# Changing a minibinder against ribonuclease VapC

The target is the bacterial ribonuclease VapC.

Target sequence: MIFLDTNVVSETLKRTPEPTVLRWLEKHDAELALSTVVIAELAFGISKIRPDERAQRLADGLDAWRSRFAGRIFAFTEEAALSYGELLGEAARAGRPMNAPNGMIAAIARVHSAPLATRNVADFRETGVVLVDPWRG

Starting binder sequence: MRRRPTFDTEEEFLAYYKRAAGKEATPEDVEAMALAWRFFGKRASLLLPDFELDDGWDDYVNYLFDAAYRRR

Structure prediction before any mutation:
Amino acid sequence: MIFLDTNVVSETLKRTPEPTVLRWLEKHDAELALSTVVIAELAFGISKIRPDERAQRLADGLDAWRSRFAGRIFAFTEEAALSYGELLGEAARAGRPMNAPNGMIAAIARVHSAPLATRNVADFRETGVVLVDPWRG
Amino acid sequence: MRRRPTFDTEEEFLAYYKRAAGKEATPEDVEAMALAWRFFGKRASLLLPDFELDDGWDDYVNYLFDAAYRRR
């Protein structure tokens, strides 16, 4: 099981997505998981730009992902919420505060003992989550 | 916005993409569409590029969904 950060999902919504990322997704397909936090970030981006006609392009892409990942979408549960509070508290004490969506995504991955795929490995350092960069590999 | 066509095979999907993209379909672009089909199956049609999108679309997607991009 490998959780996807929002930037991995949104790469597929581009006019010119990186083939390296698409090859990585196809190769690891059976292992991939989507969190409800990533869905929320995508839904927010779509809602934020309405009435821009291009919002429908993003919405169509989100629909393809939700359909493809039916049965592989994982919620921000009570257990994830406790994990999240611990992660953000430790980051704050270390002087490296973590933004809320990243903390929630990391917390879900941590509850499932699963790696997180992201472009921004530095944003998730010191979370204890194993990190993968699909652009590098 | 336009309705996305649907296809039964990868071959039909790629043939449509190549016709719609014309000269702008690099071999790398075609590979990306083939990978999208293998990953999403028939729902790859929902991810076909809108060739009316401007050159700034990909930067805007990064702006919306990549926190590190916004820090630049």

All structures and outcomes below are computed predictions, not measurements, and real binding may differ.

## 1. Asp50→Val

Asp50, in a binder loop, only grazes the target's Arg57. Is the Asp50→Val mutant likely to gain or lose affinity?

Result: Likely neither; predicted affinity holds, and the starting design remains the incumbent, the best design so far. Val50 brushes the target's Arg15. Elsewhere, binder Phe40 gains contact with target Thr12, while binder Tyr60 leaves target Arg54. Position 50 seems too peripheral for its charge to matter much.

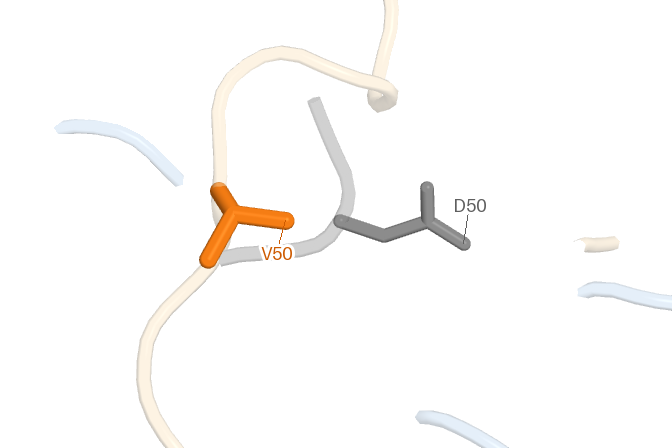
Asp50→Val, with the old side chain gray and the new one orange; target residues are blue in close-ups, but none is near enough to appear here. Dashes in these pictures mark polar contacts in a single prediction; the text follows the consensus of the predictions, so the two can differ.

## 2. Leu35→Pro

Leu35, in the binder's second helix, rests against the target's Leu22, Arg23 and Glu26. Would the binder be expected to bind better or worse after Leu35→Pro?

Result: Worse, by the prediction, so Leu35 stays. The mutant cannot be placed reliably on the target, leaving its contacts unknown. Proline lacks the backbone amide hydrogen that a helix uses for hydrogen bonding, so it probably distorts this helix as well as removing leucine's packing.

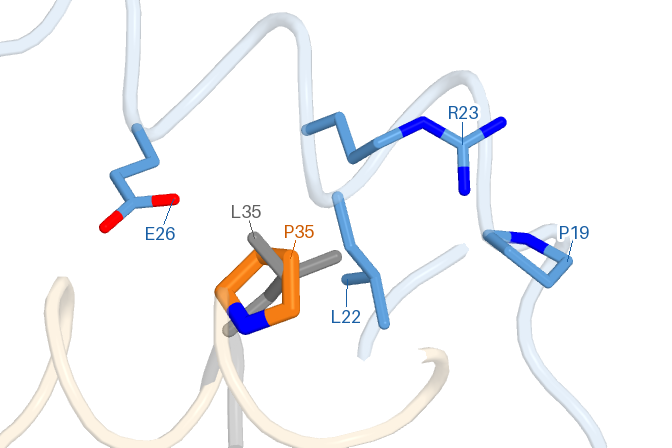
Leu35→Pro, with the target's Pro19, Leu22, Arg23 and Glu26.

## 3. Glu28→Arg

Glu28, earlier in the same binder helix, makes only glancing contact with the target's Pro19. Does Glu28→Arg disrupt the modelled association?

Result: No, predicted association is greatly promoted, and this mutant becomes the incumbent. Arg28 forms a salt bridge with target Glu18 and lies against Pro19. Binder Asp29 now meets target Thr16, binder Leu35 trades target Glu26 for Pro19, and binder Leu53 gains a backbone hydrogen bond to target Arg15. The likely reason is that a long, positive side chain complements Glu18, which the old glutamate would tend to repel.

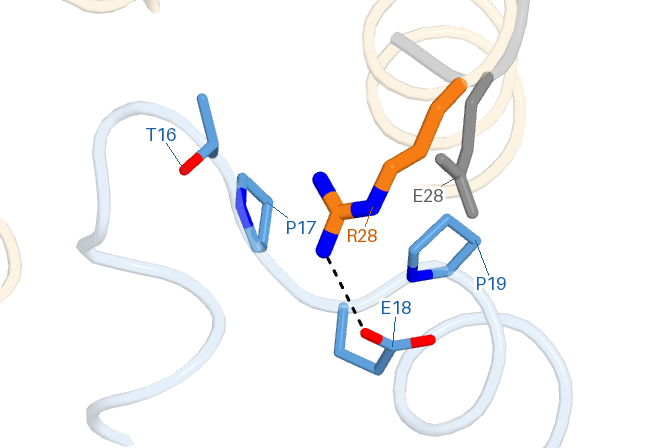
Glu28→Arg, with the target's Thr16, Pro17, Glu18 and Pro19.

## 4. Asp29→Asn

The binder's Asp29, next along the second helix, sits against the target's Thr16. Is the Asp29→Asn mutant predicted to be better, worse or the same as the incumbent for binding?

Result: Better in the prediction, and the change is carried forward with Arg28. Asn29 keeps the Thr16 contact, and binder Glu24 settles against target Arg15 and Thr16. Asparagine is about the size of aspartate but neutral, so shedding a negative charge may let this region fit the target loop more closely.

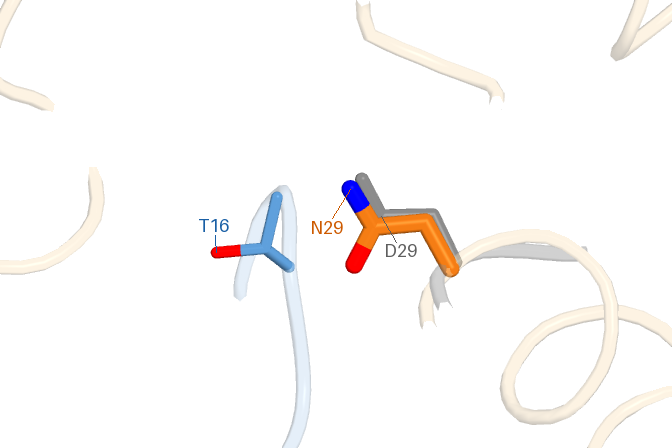
The binder's Asp29→Asn change beside the target's Thr16.

## 5. Asp58→Thr

Asp58, in the binder's fourth helix, lies against the target's Lys14 and Arg15. It hydrogen-bonds to the backbone of Arg15 and Thr16 and to the Thr16 side chain. True or false: the Asp58→Thr mutant and the incumbent should bind about equally?

Result: False; the mutant is predicted to bind worse, and Asp58 stays. Thr58 hardly reaches Arg15, and the hydrogen bonds disappear. Binder Phe40, Phe65 and Asp66 also lose their respective contacts with target Thr12, Thr6 and Asn120. A carboxylate can accept several hydrogen bonds from a loop, an anchoring role that threonine's hydroxyl apparently cannot fill.

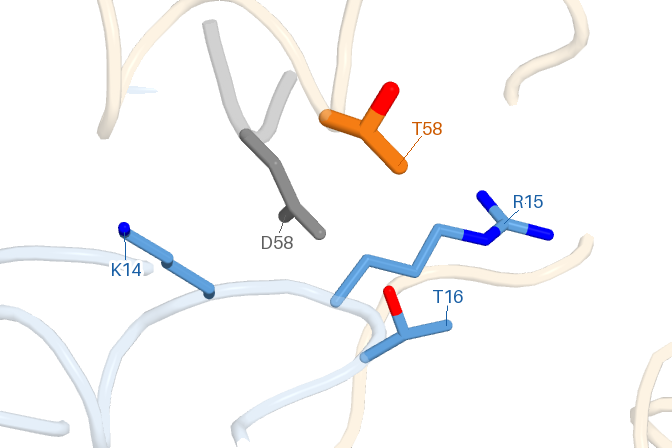
Asp58→Thr, with the target's Lys14, Arg15 and Thr16.

## 6. Ala36→Ile

Ala36, in the binder's second helix, has no consistent contact with the target. Is the Ala36→Ile mutant likely to gain or lose affinity?

Result: Likely to gain affinity, and Ile36 joins Arg28 and Asn29 in the incumbent. It fits against the target's Thr12 and Leu22. Binder Ala32 and Leu47 also reach target Pro17 and Thr12, respectively, although binder Arg38 stops packing against target Glu26. The larger side chain probably fills space that alanine leaves empty.

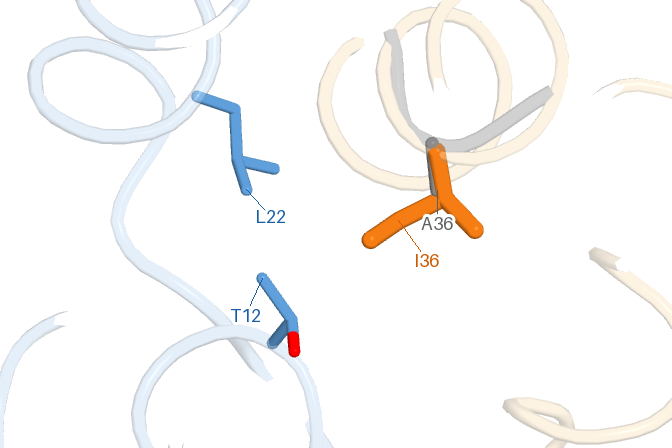
Ala36→Ile, with the target's Thr12 and Leu22.

## 7. Leu53→Asp

In the incumbent, the loop residue Leu53 just skims the target's Arg54. Would the binder be expected to bind better or worse after Leu53→Asp?

Result: Neither; predicted binding is similar, and the incumbent stands. Asp53 makes a salt bridge with target Arg57 and a backbone hydrogen bond to target Arg15. Binder Asp50 and Phe51 gain backbone bonds to Arg15 too, while binder Arg43 loses its hydrogen bond to target Ser67. The new polar contacts may do little more than repay the cost of displacing water.

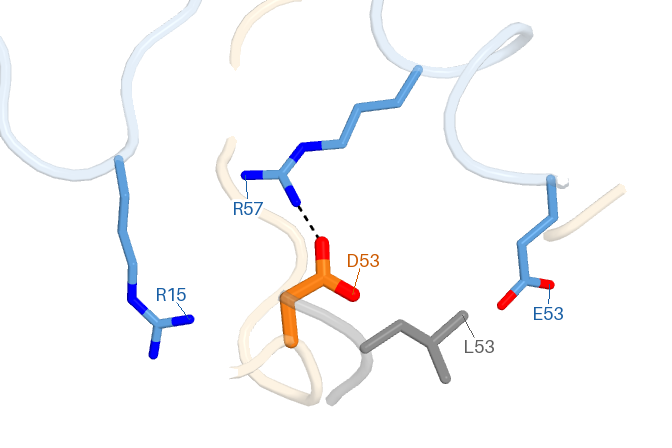
Leu53→Asp, with the target's Arg15, Glu53 and Arg57.

## 8. Asp50→Asn

The binder's loop residue Asp50 now lies against target Arg57, close to the like charge of target Glu53. Does Asp50→Asn disrupt the modelled association?

Result: No, predicted association is unaffected, and Asp50 is retained. Asn50 has only faint contact with target Arg15 and Arg57, and the hydrogen bond from binder Arg43 to target Ser67 is lost. Removing the charge may relieve repulsion from Glu53 while giving up attraction to Arg57. As with valine, little seems to depend on this position.

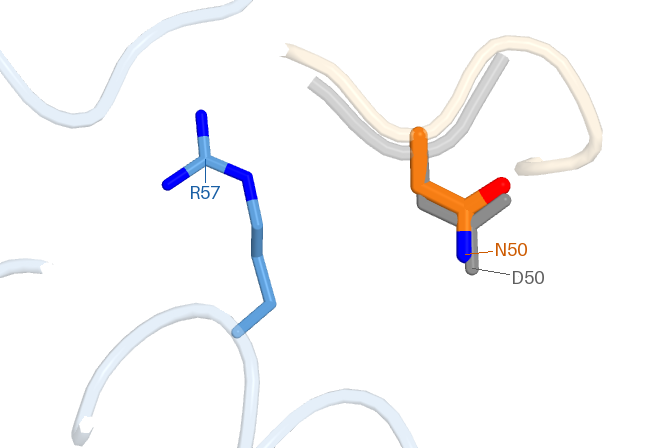
Asp50→Asn, with the target's Arg57.

## 9. Glu24→Gly

Glu24, in a binder loop, leans on the target's Arg15 and forms a salt bridge with it. Is the Glu24→Gly mutant expected to bind better than, worse than or the same as the incumbent?

Result: The same, as modelled, so the change is not kept. Gly24 makes no lasting target contact, while binder Arg38 and Ala68 gain packing against target Glu26 and Asn120, respectively. The salt bridge may be dispensable because other binder residues also engage Arg15.

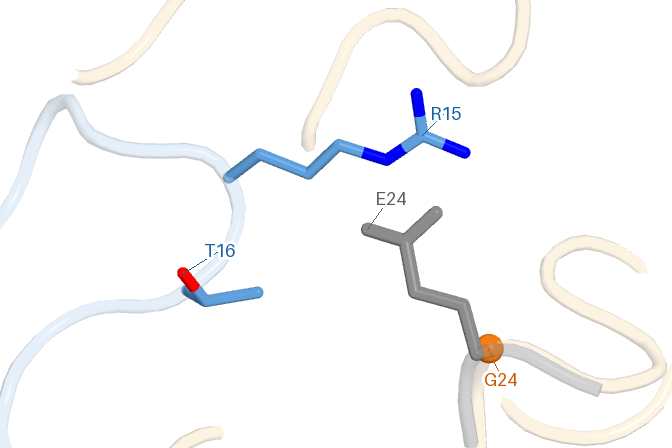
Glu24→Gly, with the target's Arg15 and Thr16.

## 10. Trp57→Gln

Trp57, in the binder's fourth helix, hydrogen-bonds to the backbone of target Leu13 and nestles among target Lys14, Arg15, Arg54, Arg57 and Leu58. True or false: the Trp57→Gln mutant and the incumbent should bind about equally?

Result: True, they are predicted to bind about equally, and Trp57 stays. Gln57 has no stable target partner. However, binder Asp55 gains a salt bridge with target Arg54, binder Asp50 makes a backbone hydrogen bond to target Arg15, and binder Tyr60 exchanges target Ile49 for Leu58. These adjustments may compensate for the missing ring; a residue with extensive contacts is not necessarily essential.

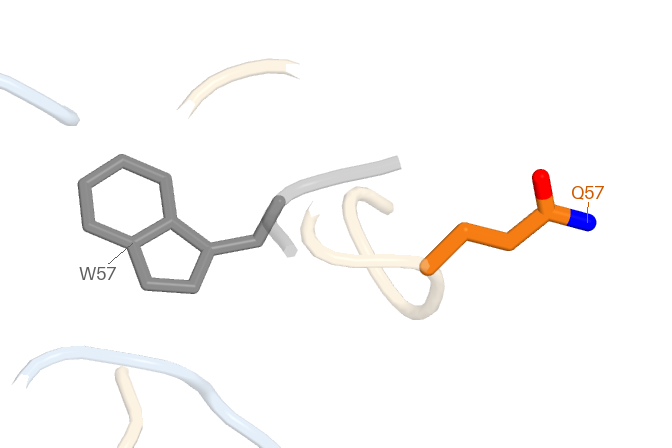
Trp57→Gln, with the old binder laid onto the new pose and no target residue near enough to be drawn.

## 11. Arg4→Val

Arg4, in a loop near the binder's amino terminus, touches the target's Asp60 and forms a salt bridge with it. Does predicted binding go down after Arg4→Val?

Result: No, it is expected to stay level, and the incumbent remains. Val4 scarcely reaches Asp60, and binder Arg43 loses its hydrogen bond to target Ser67. Binder Arg2 moves against target Gln56 and the similarly charged Arg57. A salt bridge from a potentially mobile chain end probably contributes little.

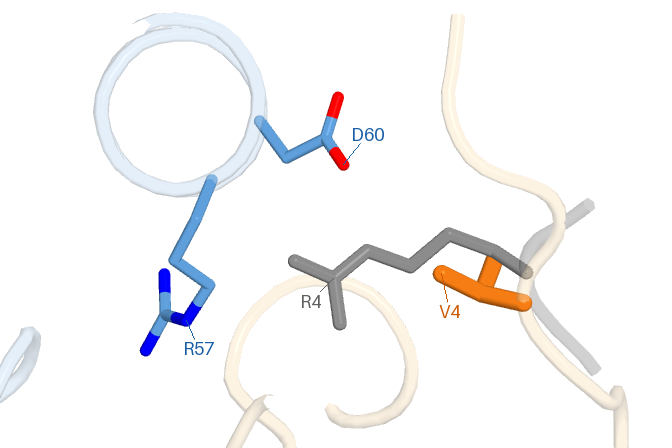
Arg4→Val, with the target's Arg57 and Asp60.

## 12. Arg4→Lys

The binder's Arg4, paired with target Asp60, is now exchanged for another positive residue. Is the Arg4→Lys mutant likely to gain or lose affinity?

Result: Likely neither; computed affinity holds, and Arg4 stays. Lys4 preserves the packing and salt bridge with Asp60, but sits near the positive charge of target Arg57. Arginine, lysine and valine all fare alike, which suggests that this position is tolerant.

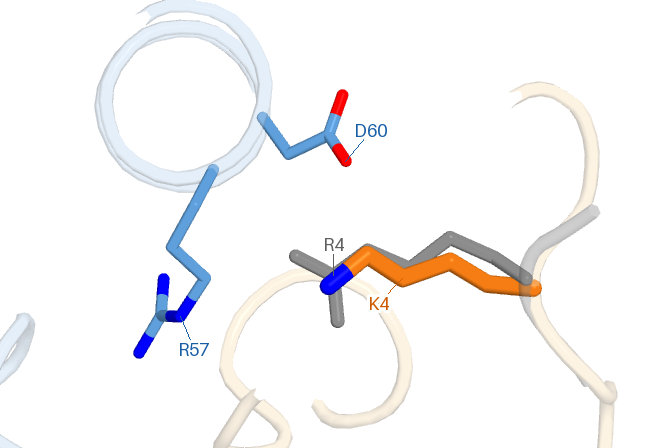
Arg4→Lys, with the target's Arg57 and Asp60.

## 13. Phe39→Leu

Phe39, in the binder's second helix, contacts the target's Leu25, Asp29, Leu32, Trp65, Arg68 and Phe69, with a backbone hydrogen bond to Arg68. Would the binder be expected to bind better or worse after Phe39→Leu?

Result: Neither; binding is predicted to be similar, and Phe39 is kept. Leu39 retains the backbone bond and touches target Leu25, Glu26 and Asp29. Binder Phe40 takes over the contact with target Phe69, though it and binder Leu47 leave target Thr12. A smaller hydrophobic residue seems adequate when its neighbors can repack.

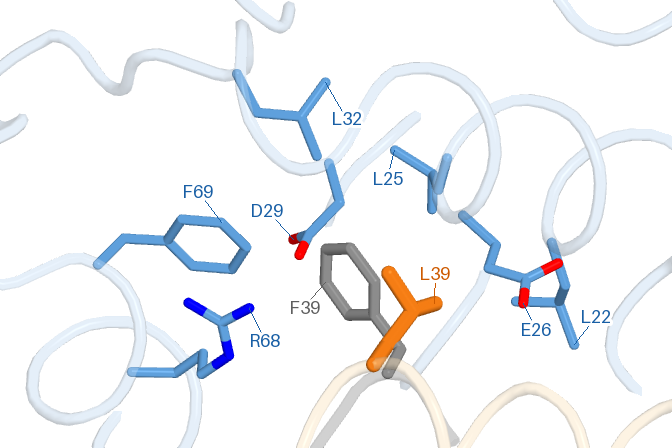
Phe39→Leu, with target residues including Leu25, Glu26, Asp29, Leu32, Arg68 and Phe69.

## 14. Tyr60→Leu

Tyr60, in the binder's fourth helix, rests on the target's Ile49 and Arg54. Does Tyr60→Leu disrupt the modelled association?

Result: No, predicted association is unaffected, and the incumbent is unchanged. Leu60 touches the same residues, and binder Leu64 gains contact with target Gly45. Nonpolar bulk appears sufficient here, with no evident need for tyrosine's ring or hydroxyl.

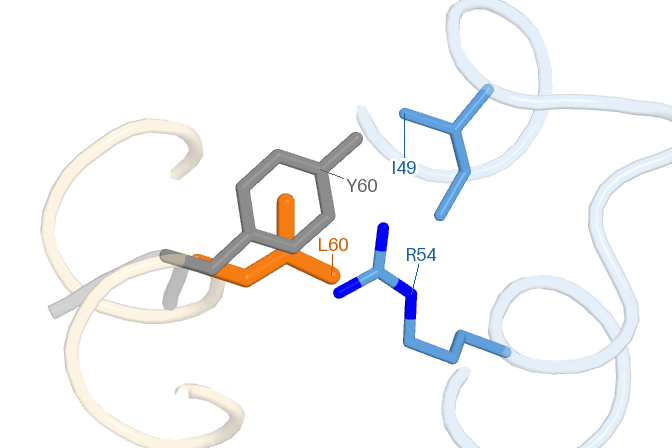
Tyr60→Leu, with the target's Ile49 and Arg54.

## 15. Ile36→Gln

Ile36, in the binder's second helix, lies against the target's Thr12 and Leu22. Is the Ile36→Gln mutant predicted to be better, worse or the same as the incumbent for binding?

Result: The same in the prediction, so Ile36 stays. Gln36 keeps both partners and adds a hydrogen bond to the Thr12 backbone, while binder Leu47 shifts from target Thr12 to Gly61. Since polar glutamine matches isoleucine, the advantage over alanine probably comes more from reaching this surface than from hydrophobicity alone.

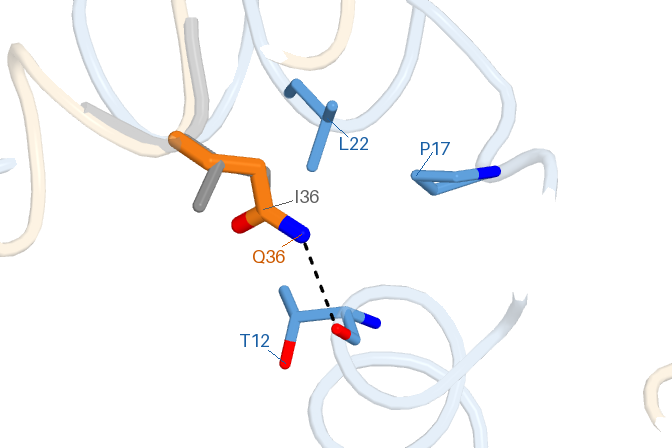
Ile36→Gln, with the target's Thr12, Pro17 and Leu22.

## 16. Asn62→Gln

Asn62, in the binder's fourth helix, hydrogen-bonds to the target's Lys14. Does predicted binding go down after Asn62→Gln?

Result: No, it is expected to stay level, and Asn62 is retained. Gln62 also bonds to Lys14, whose flexible side chain can presumably accommodate the longer amide.

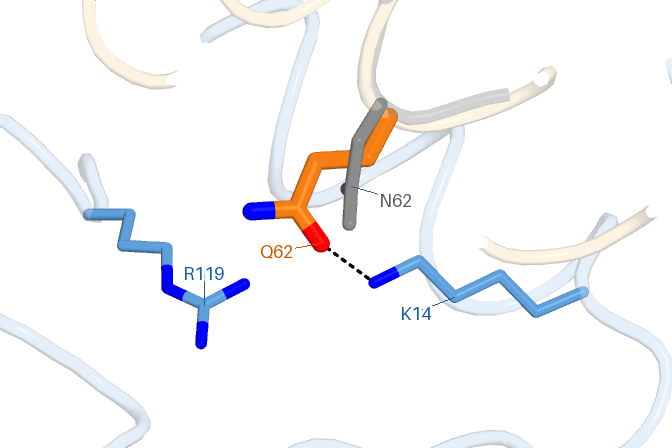
Asn62→Gln, with the target's Lys14 and Arg119.

## The best design

The best design in the series carries Glu28→Arg/Asp29→Asn/Ala36→Ile. It is predicted to bind far better than the start, and its interface is modelled with confidence.

Final binder sequence: MRRRPTFDTEEEFLAYYKRAAGKEATPRNVEAMALIWRFFGKRASLLLPDFELDDGWDDYVNYLFDAAYRRR

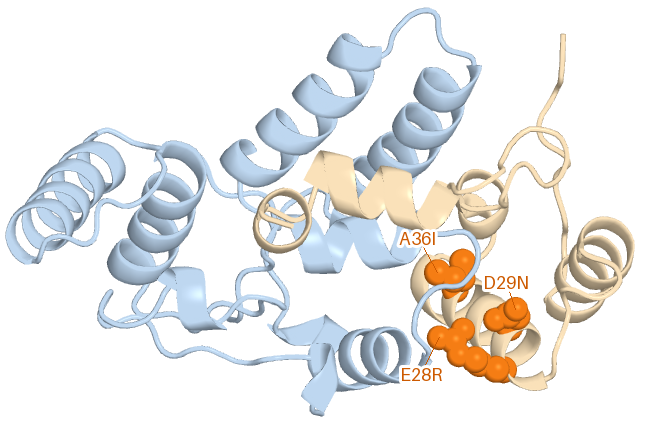
The whole final complex, with the target pale blue, the binder pale orange and the side chains that differ from the start as orange spheres.

## What VapC wants from a binder

The predictions favor a close fit to the target's stretch from Thr12 to Leu22. On the binder's second helix, that means arginine at 28 to pair with target Glu18, neutral asparagine over aspartate at 29 beside target Thr16, and a side chain at 36 large enough to reach target Thr12 and Leu22, whether isoleucine or glutamine. On the fourth helix, they favor aspartate at 58 to hydrogen-bond with the target loop at Arg15 and Thr16.

Binder positions 39 and 60 accept leucine as readily as their aromatic residues, and 62 accepts either amide. Binder Phe40 and Phe65 also pack broadly, but their preferences are untested. The changes tried at binder positions 4, 24, 50, 53 and 57 leave predicted binding level, so gaining or losing a salt bridge is not in itself decisive.

The changes that the predictions disfavor are proline in place of the binder's helical Leu35 and threonine in place of its Asp58.